Interviewer: The target is bacterial dihydrofolate reductase: MRTGIRKVVLGLGISLDGYIARPDGAVDFLSMPKKHSGPLGENYSMGPLFATVDEAIMGRKTYEMGLKMGGGSLPRSNMAMYVFSRSQAPGERGGVTFVNGSPKSFVQKLQTRPGKNIWLMGGGELVREFLKEDLLDEFYIGVVPVLIGEGIPLFPSGFPQREFALLENKTYSKGMIALRYQRMRGNGRRKAK

The starting design is a 63-residue minibinder: MEKKKELLAARFFYEDLFELAIYEYVAENPGDNEEFIKEFEKEFEKFEEKYEKEWEKLEEEEE

Structure prediction before any mutation:
Amino acid sequence: MRTGIRKVVLGLGISLDGYIARPDGAVDFLSMPKKHSGPLGENYSMGPLFATVDEAIMGRKTYEMGLKMGGGSLPRSNMAMYVFSRSQAPGERGGVTFVNGSPKSFVQKLQTRPGKNIWLMGGGELVREFLKEDLLDEFYIGVVPVLIGEGIPLFPSGFPQREFALLENKTYSKGMIALRYQRMRGNGRRKAK
Amino acid sequence: MEKKKELLAARFFYEDLFELAIYEYVAENPGDNEEFIKEFEKEFEKFEEKYEKEWEKLEEEEE
Repeated sequence: MRTGIRKVVLGLGISLDGYIARPDGAVDFLSMPKKHSGPLGENYSMGPLFATVDEAIMGRKTYEMGLKMGGGSLPRSNMAMYVFSRSQAPGERGGVTFVNGSPKSFVQKLQTRPGKNIWLMGGGELVREFLKEDLLDEFYIGVVPVLIGEGIPLFPSGFPQREFALLENKTYSKGMIALRYQRMRGNGRRKAK
Repeated sequence: MEKKKELLAARFFYEDLFELAIYEYVAENPGDNEEFIKEFEKEFEKFEEKYEKEWEKLEEEEE
């Protein structure tokens, strides 16, 4: 019997007070250029997440909007990309694979195959579904050391308290911290009907 | 609004792919990567300009 199940991982950056963006949508406080212009080897990056995943899942609306905003193309990668859509026929198109059906069933299908972990890229509706079904196994979170006072929160409200174990933390220059959290699943398979 | 949340998600989606492309390039080219990164950052700047304009449109629609 194979040990270990491929995990579903969500990664993103937040302000110290828990926001992913300002109310006007600006993300200047996350400082993408700083990641590439900082001291060698000292900047926060998504590299630790990228090393652990080989398949990605995203929502149709997010994919289509990203493609539009990118002028009809997206940065190339070797990552196998799945676009969840209820309205489009399944199949490979434009370098991604369109899939339908429930997110839970699709993730379970991916977990029957050998591979690294599965990256949940977003958007908000898909993330909400994964939270509702308790399908998120790990968070890779970059915390920038700023309070922005208001904004768009990382997590929506309206789900029960869930606990996570700290797997890893790493400090970076200028006070950034990367945190890896693993979902601590209770014995939910013993829950009453 | 939901349109703003979708646009924001698309912004992170594109940025994640941008970072992944750099990560893969560096892994495949373990020498000097500064020129590639600088050139690729110009493409991301174009995306950011489109994002800002689209966000402004959505704010005007909400007023």

How does it sit?

Designer: All structures and binding outcomes here are computed predictions, not measurements. The binder's first helix supplies most of the interface: Leu8 and Phe12 lie against target Ile20, while Phe13 and Leu17 share a hydrophobic patch around target Leu74 and Met121. The second helix covers target Met69 and reaches the loop at Asp24 and Gly25.

Interviewer: Binder Ala10 touches target Met65, and Phe47 touches Met69. Could histidine in place of Ala10 and alanine in place of Phe47 weaken the interaction?

Designer: Yes, it likely weakens greatly. No reliable pose emerges; histidine may crowd the interface while alanine removes packing.

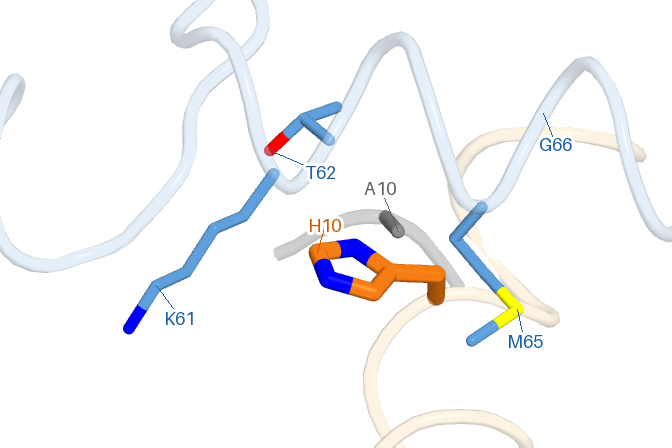
Histidine (orange) in place of Ala10 (gray), with target Thr62 and Met65 (blue). The close-ups each come from a single predicted structure, whose polar contacts are dashed; the text follows the consensus of the predictions, so the two can differ.

Interviewer: Binder Asp16 meets target Trp119, Phe18 grazes His36 and Pro75, and Tyr23 meets Gly47 and Phe50. What happens with leucine, valine and histidine in their respective places?

Designer: Predicted binding falls sharply. Leucine adds target Met46, but binder Trp55 loses its packing against Asp24 and Gly25. The local contacts change too little to explain this.

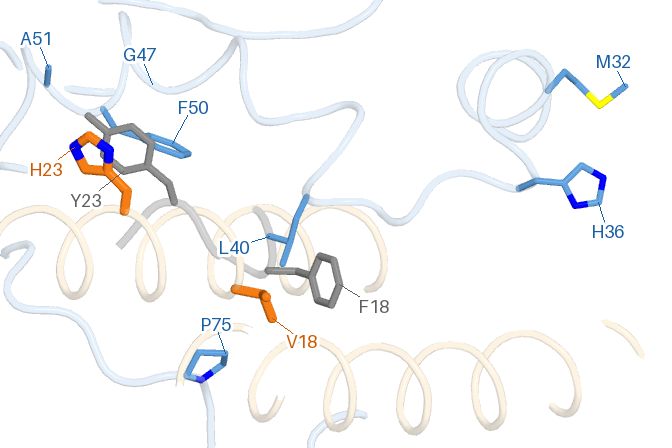
Histidine in place of Tyr23 and valine in place of Phe18, with target Phe50 and Pro75.

Interviewer: Binder Tyr51 hydrogen-bonds to target Gly25's backbone; Glu59 skims Pro23 and Asp24. Is valine in place of Tyr51, with tyrosine in place of Glu59, harmful or helpful?

Designer: Harmful, the prediction suggests. Valine rests on target Met69, and the new tyrosine finds no lasting partner. The lost hydrogen bond may matter.

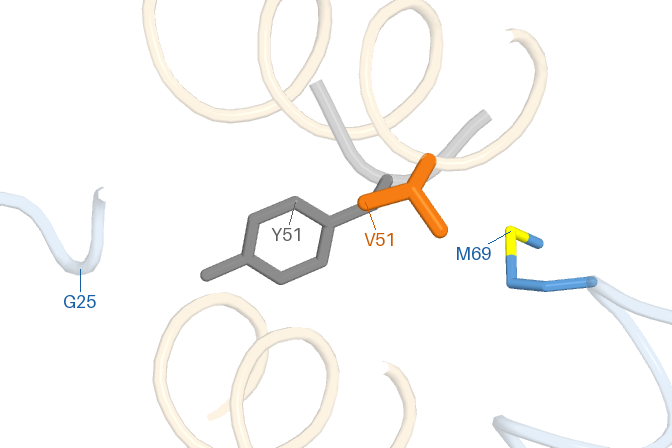
Valine in place of Tyr51, with target Gly25 and Met69.

Interviewer: Binder Leu8 nestles against target Ile20, Ala21 and Ile152; Glu15 has no regular partner. Could phenylalanine in place of Leu8 and serine in place of Glu15 weaken binding?

Designer: Yes, a large loss is expected. The pose shifts and phenylalanine meets target Val27, Asp28 and Ser31, perhaps because its ring cannot fit leucine's niche.

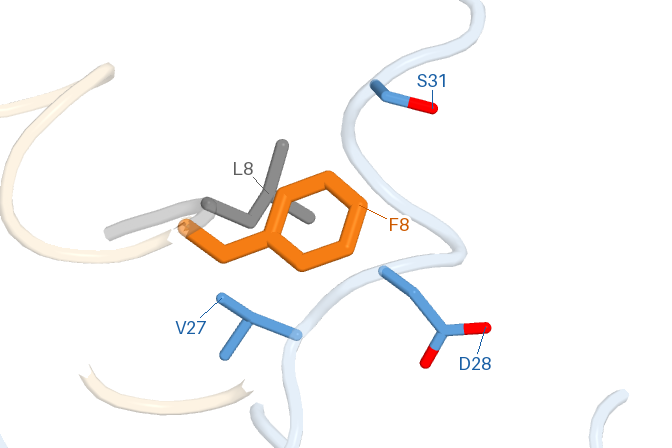
Phenylalanine in place of Leu8, with target Val27, Asp28 and Ser31, the old binder overlaid on the new pose.

Interviewer: Binder Leu7 touches target Met65 and Met69, Glu15 is free, and Glu24 hydrogen-bonds to Asn78's backbone. What happens with isoleucine, methionine and leucine in their respective places?

Designer: Computed binding drops steeply, leaving the mutant's placement uncertain. Leucine's side chain cannot make glutamate's hydrogen bond, one possible cause.

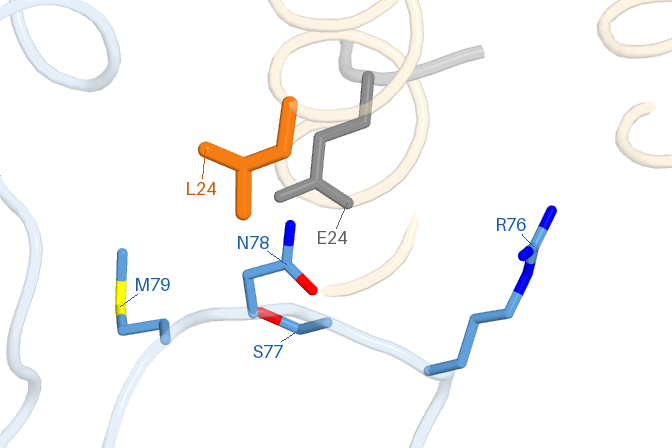
Leucine in place of Glu24, with target Ser77 and Asn78.

Interviewer: Binder Glu6 touches target Lys61, Phe13 fills the patch around Met121, Glu15 is free, and Lys50 touches Met69. Are lysine, proline, aspartate and arginine, in that order, harmful or helpful?

Designer: Very harmful, by prediction, with no dependable pose. Proline probably disrupts the main helix, besides removing a well-packed ring.

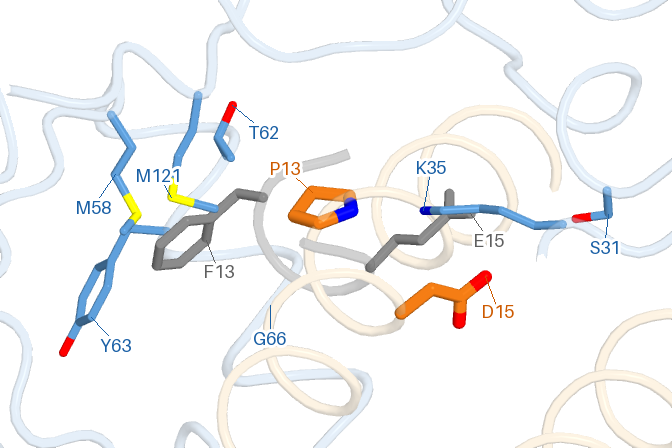
Proline in place of Phe13 and aspartate in place of Glu15, with target Met58, Tyr63 and Met121.

Interviewer: Could threonine in place of Phe18, which grazes target His36 and Pro75, and phenylalanine in place of Lys50, on target Met69, weaken binding?

Designer: Unlikely; it should stay similar. The new ring covers target Lys68 and Met69, while binder Tyr51 replaces Glu54 against Met69, perhaps an even trade. The starting design remains the parent sequence.

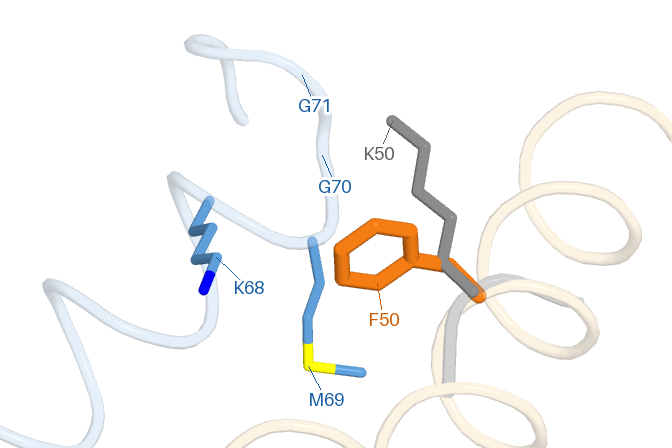
Phenylalanine in place of Lys50, with target Lys68 and Met69.

Interviewer: Binder Leu8 occupies the niche by target Ile20, Glu15 is free, Asp16 meets Trp119, and Tyr51 bonds to Gly25. What happens with isoleucine, glutamine, glutamate and phenylalanine, respectively?

Designer: Modelled binding decreases. Glutamate adds target Met46, but isoleucine leaves the niche for Val27, and phenylalanine lacks the hydroxyl for bonding to Gly25. Either loss could make these conservative substitutions costly.

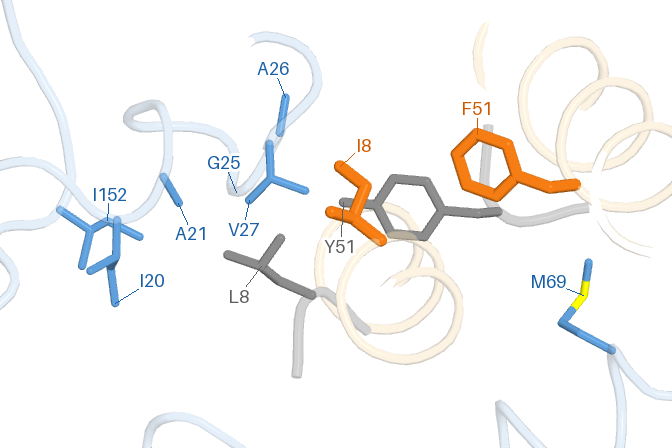
Isoleucine in place of Leu8 and phenylalanine in place of Tyr51, with target Ile20, Gly25 and Val27.

Interviewer: Binder Leu7 and Ala10 touch target Met65, and Tyr23 touches Gly47 and Phe50. Are isoleucine, threonine and phenylalanine in their respective places harmful or helpful?

Designer: Strongly harmful, it appears from the prediction, and the pose is unresolved. Isoleucine and threonine branch near the backbone, which may suit this closely packed helix poorly.

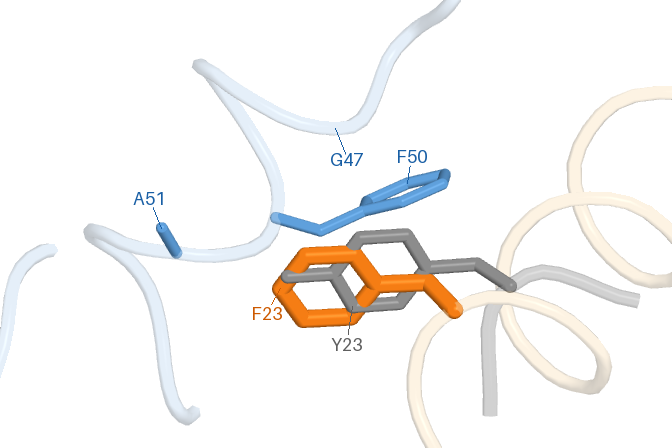
Phenylalanine in place of Tyr23, with target Gly47 and Phe50.

Interviewer: Binder Arg11 brushes target Val27, Tyr14 covers Gly70, Leu74 and Pro75, Tyr23 meets Gly47 and Phe50, and Trp55 hydrogen-bonds to Asp24. Could tryptophan, leucine, valine and leucine, respectively, weaken binding?

Designer: Yes, they likely do. Tryptophan settles on target Val27, but binder Leu14 moves to Gly66 and Met69, Val23 loses Gly47, and Leu55 lacks the hydrogen bond. Smaller side chains plausibly lack the aromatics' reach.

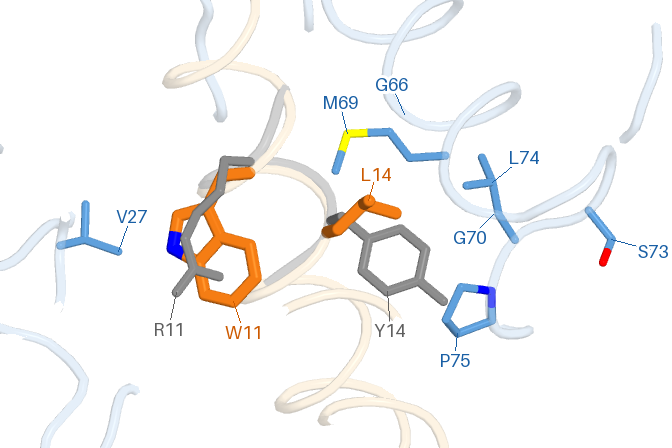
Leucine in place of Tyr14 and tryptophan in place of Arg11, with target Val27, Met69 and Leu74.

Interviewer: Binder Ala21 skims target Pro75 and Arg76; Phe40 rests on Pro75. What happens with serine in place of Ala21 and methionine in place of Phe40?

Designer: Predicted binding increases, and this mutant becomes the parent sequence. Serine hydrogen-bonds to target Arg76's backbone, methionine keeps Pro75, and binder Glu24 gains a bond to Ser77. Polar pairing with this loop may help, though neither substitution is isolated.

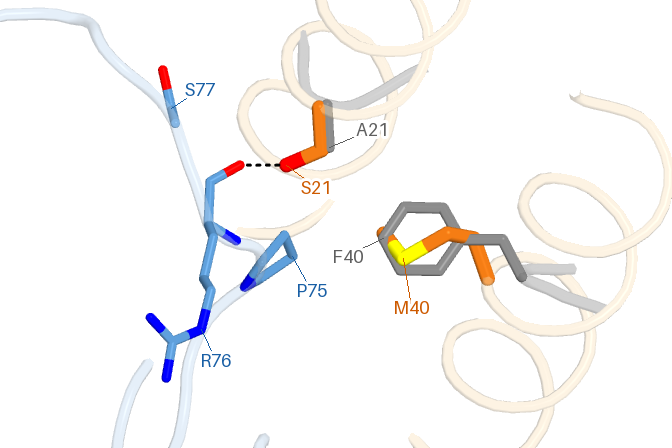
Serine in place of Ala21 and methionine in place of Phe40, with target Pro75, Arg76 and Ser77.

Interviewer: Binder Arg11 lies near target Val27, Asp16 meets Trp119, and Phe47 meets Met69. Are lysine, glutamine and valine in their respective places harmful or helpful?

Designer: Very harmful, as modelled. Glutamine bonds to target Gly11's backbone, and lysine and valine touch Met69. However, binder Glu6 loses a bond to Thr62 and Glu54 leaves Met69, possibly outweighing the gains.

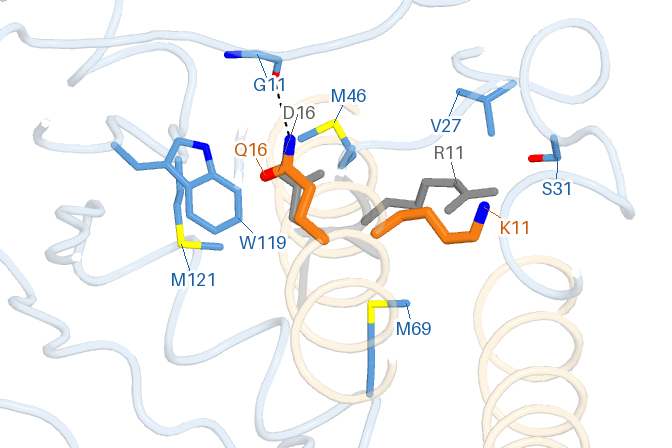
Glutamine in place of Asp16 and lysine in place of Arg11, with target Gly11, Met69 and Trp119.

Interviewer: Binder Leu8 touches target Ile20, binder Leu20 and Tyr23 share target Phe50, and Glu54 meets Met69. Could phenylalanine, isoleucine, phenylalanine and aspartate, respectively, weaken binding?

Designer: Yes, probably severely. No trustworthy pose is predicted. Phenylalanine at position 8 again accompanies a large loss, consistent with crowding.

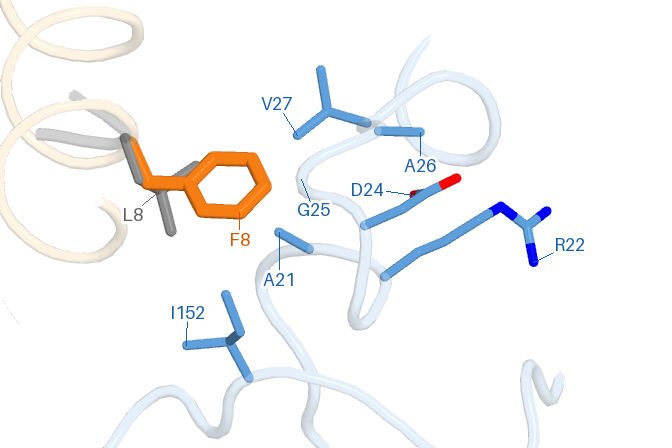
Phenylalanine in place of Leu8, with target Ala21, Val27 and Ile152, the mutant overlaid on the earlier pose.

Interviewer: Binder Phe18 grazes target Pro75, Glu43 has no stable contact, and Lys50 touches Met69. What happens with valine, arginine and asparagine in their respective places?

Designer: Computed binding increases, making this the parent sequence. Arginine hydrogen-bonds to target Ser73 and takes over Pro75 from binder Met40; asparagine bonds to Met69's backbone. Valine stays peripheral, so the new bonds are a plausible explanation.

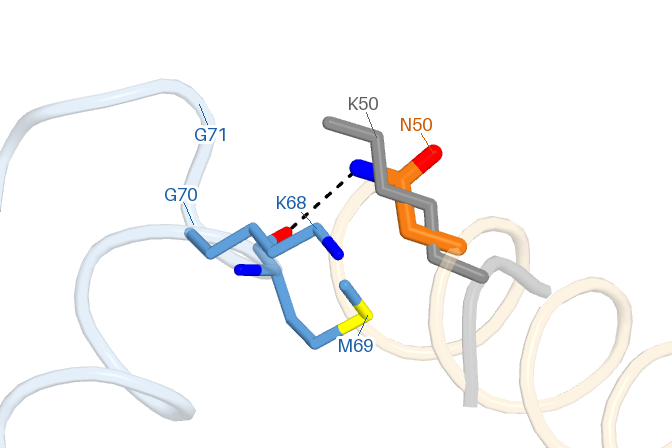
Asparagine in place of Lys50, with target Met69 and Gly70.

Interviewer: Binder Phe13, Tyr14 and Leu17 surround target Leu74, and Arg43 bonds to Ser73. Are tyrosine, serine, alanine and lysine, respectively, harmful or helpful?

Designer: Markedly harmful, according to the prediction. Tyrosine keeps phenylalanine's contacts, but serine and alanine hardly reach the target, and lysine loses the hydrogen bond. Lost hydrophobic packing probably contributes.

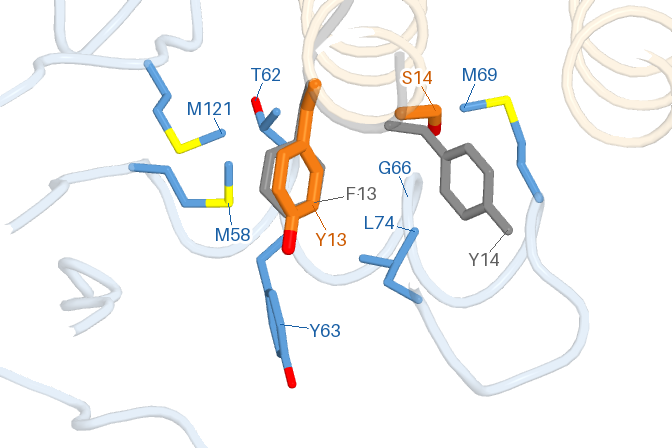
Tyrosine in place of Phe13 and serine in place of Tyr14, with target Met58, Leu74 and Met121.

Interviewer: Binder Glu6 bonds to target Thr62 near the like-charged Glu125; Leu8 and Phe12 flank Ile20. Could leucine, valine and isoleucine in their respective places weaken binding?

Designer: Unlikely; it should stay similar, so the parent sequence stands. Leucine meets target Lys61 and Met65, valine keeps the niche, and isoleucine trades Val27 and Leu30 for Leu12. Reduced repulsion may offset the lost contacts.

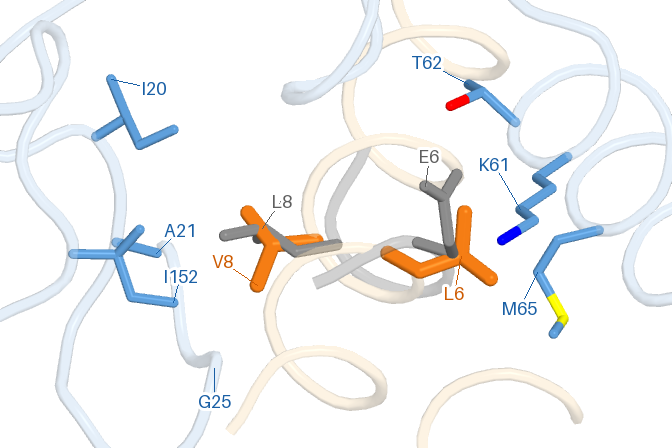
Valine in place of Leu8 and leucine in place of Glu6, with target Ile20, Lys61 and Met65.

Interviewer: Binder Glu6 bonds to target Thr62, Phe13 fills the patch around Met121, and Glu15 and Leu58 lack steady partners. What happens with leucine, methionine, serine and alanine, respectively?

Designer: Binding is expected to increase, and this becomes the parent sequence. Leucine lies against target Lys61, Thr62 and Met65, without the repulsion from Glu125. Methionine keeps Met58, Thr62, Leu74 and Met121, while serine and alanine stay free. Flexible hydrophobic packing may help, but no substitution earns sole credit.

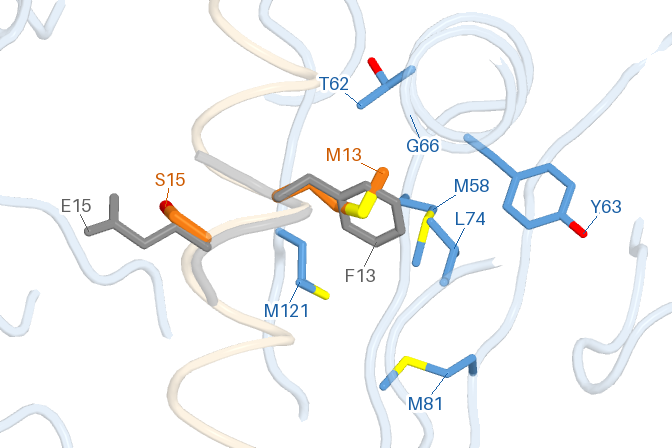
Methionine in place of Phe13 and serine in place of Glu15, with target Met58, Leu74 and Met121.

Interviewer: Binder Leu17 sits among target Leu74, Pro75, Met81 and Met121. Binder Asn50, Tyr51 and Trp55 bond to the target backbone at Met69, Gly25 and Asp24. Are isoleucine, tryptophan, lysine and alanine, respectively, harmful or helpful?

Designer: Highly harmful, by prediction, with no convincing pose. Replacing those hydrogen-bonding side chains together may unmoor the second helix.

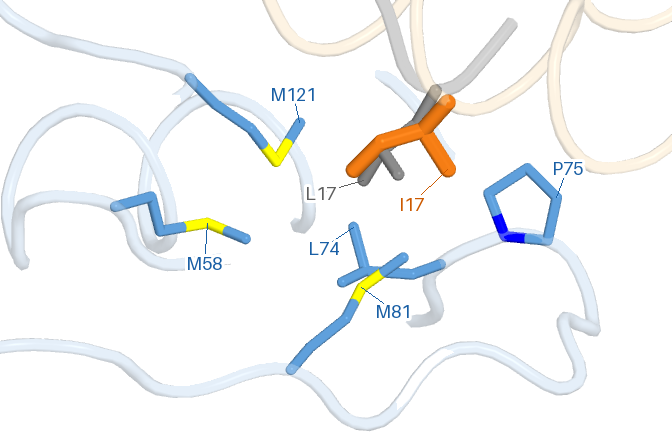
Isoleucine in place of Leu17, with target Leu74, Met81 and Met121.

Interviewer: Which design comes out best?

Designer: The one carrying Leu6, Met13, Ser15, Val18, Ser21, Met40, Arg43, Asn50 and Ala58, predicted to bind far better than the start: MEKKKLLLAARFMYSDLVELSIYEYVAENPGDNEEFIKEMEKRFEKFEENYEKEWEKAEEEEE

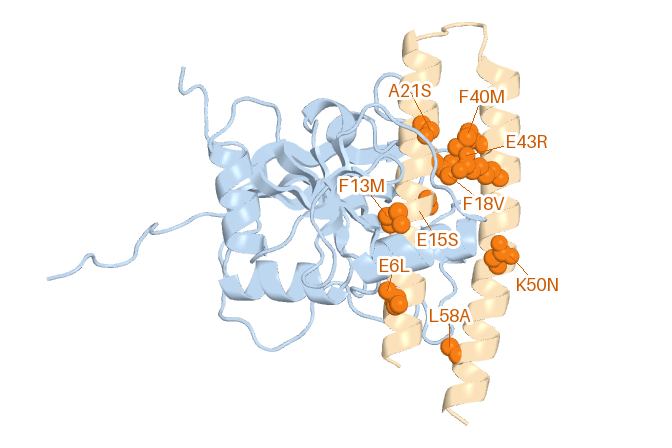
The final complex, with the target pale blue, the binder pale orange and side chains differing from the start as orange spheres.

Interviewer: What does this target want from a binder?

Designer: The predictions favor a hydrophobic first-helix face: leucine at 6 and 7 and a small alanine at 10 against target Met65, leucine or valine at 8 by target Ile20, and methionine at 13, tyrosine at 14 and leucine at 17 around target Leu74. They also favor keeping binder Asp16 by target Trp119, and Tyr23 and Phe47 against target Phe50 and Met69, respectively.

Around that core, they favor side chains that hydrogen-bond to the target's backbone, as binder Ser21, Glu24, Arg43, Asn50, Tyr51 and Trp55 do. They disfavor a ring at 8, extra bulk at 10, proline within the helix, and shrinking positions 14, 17 or 47. Because the substitutions come in groups, each of these preferences remains an inference.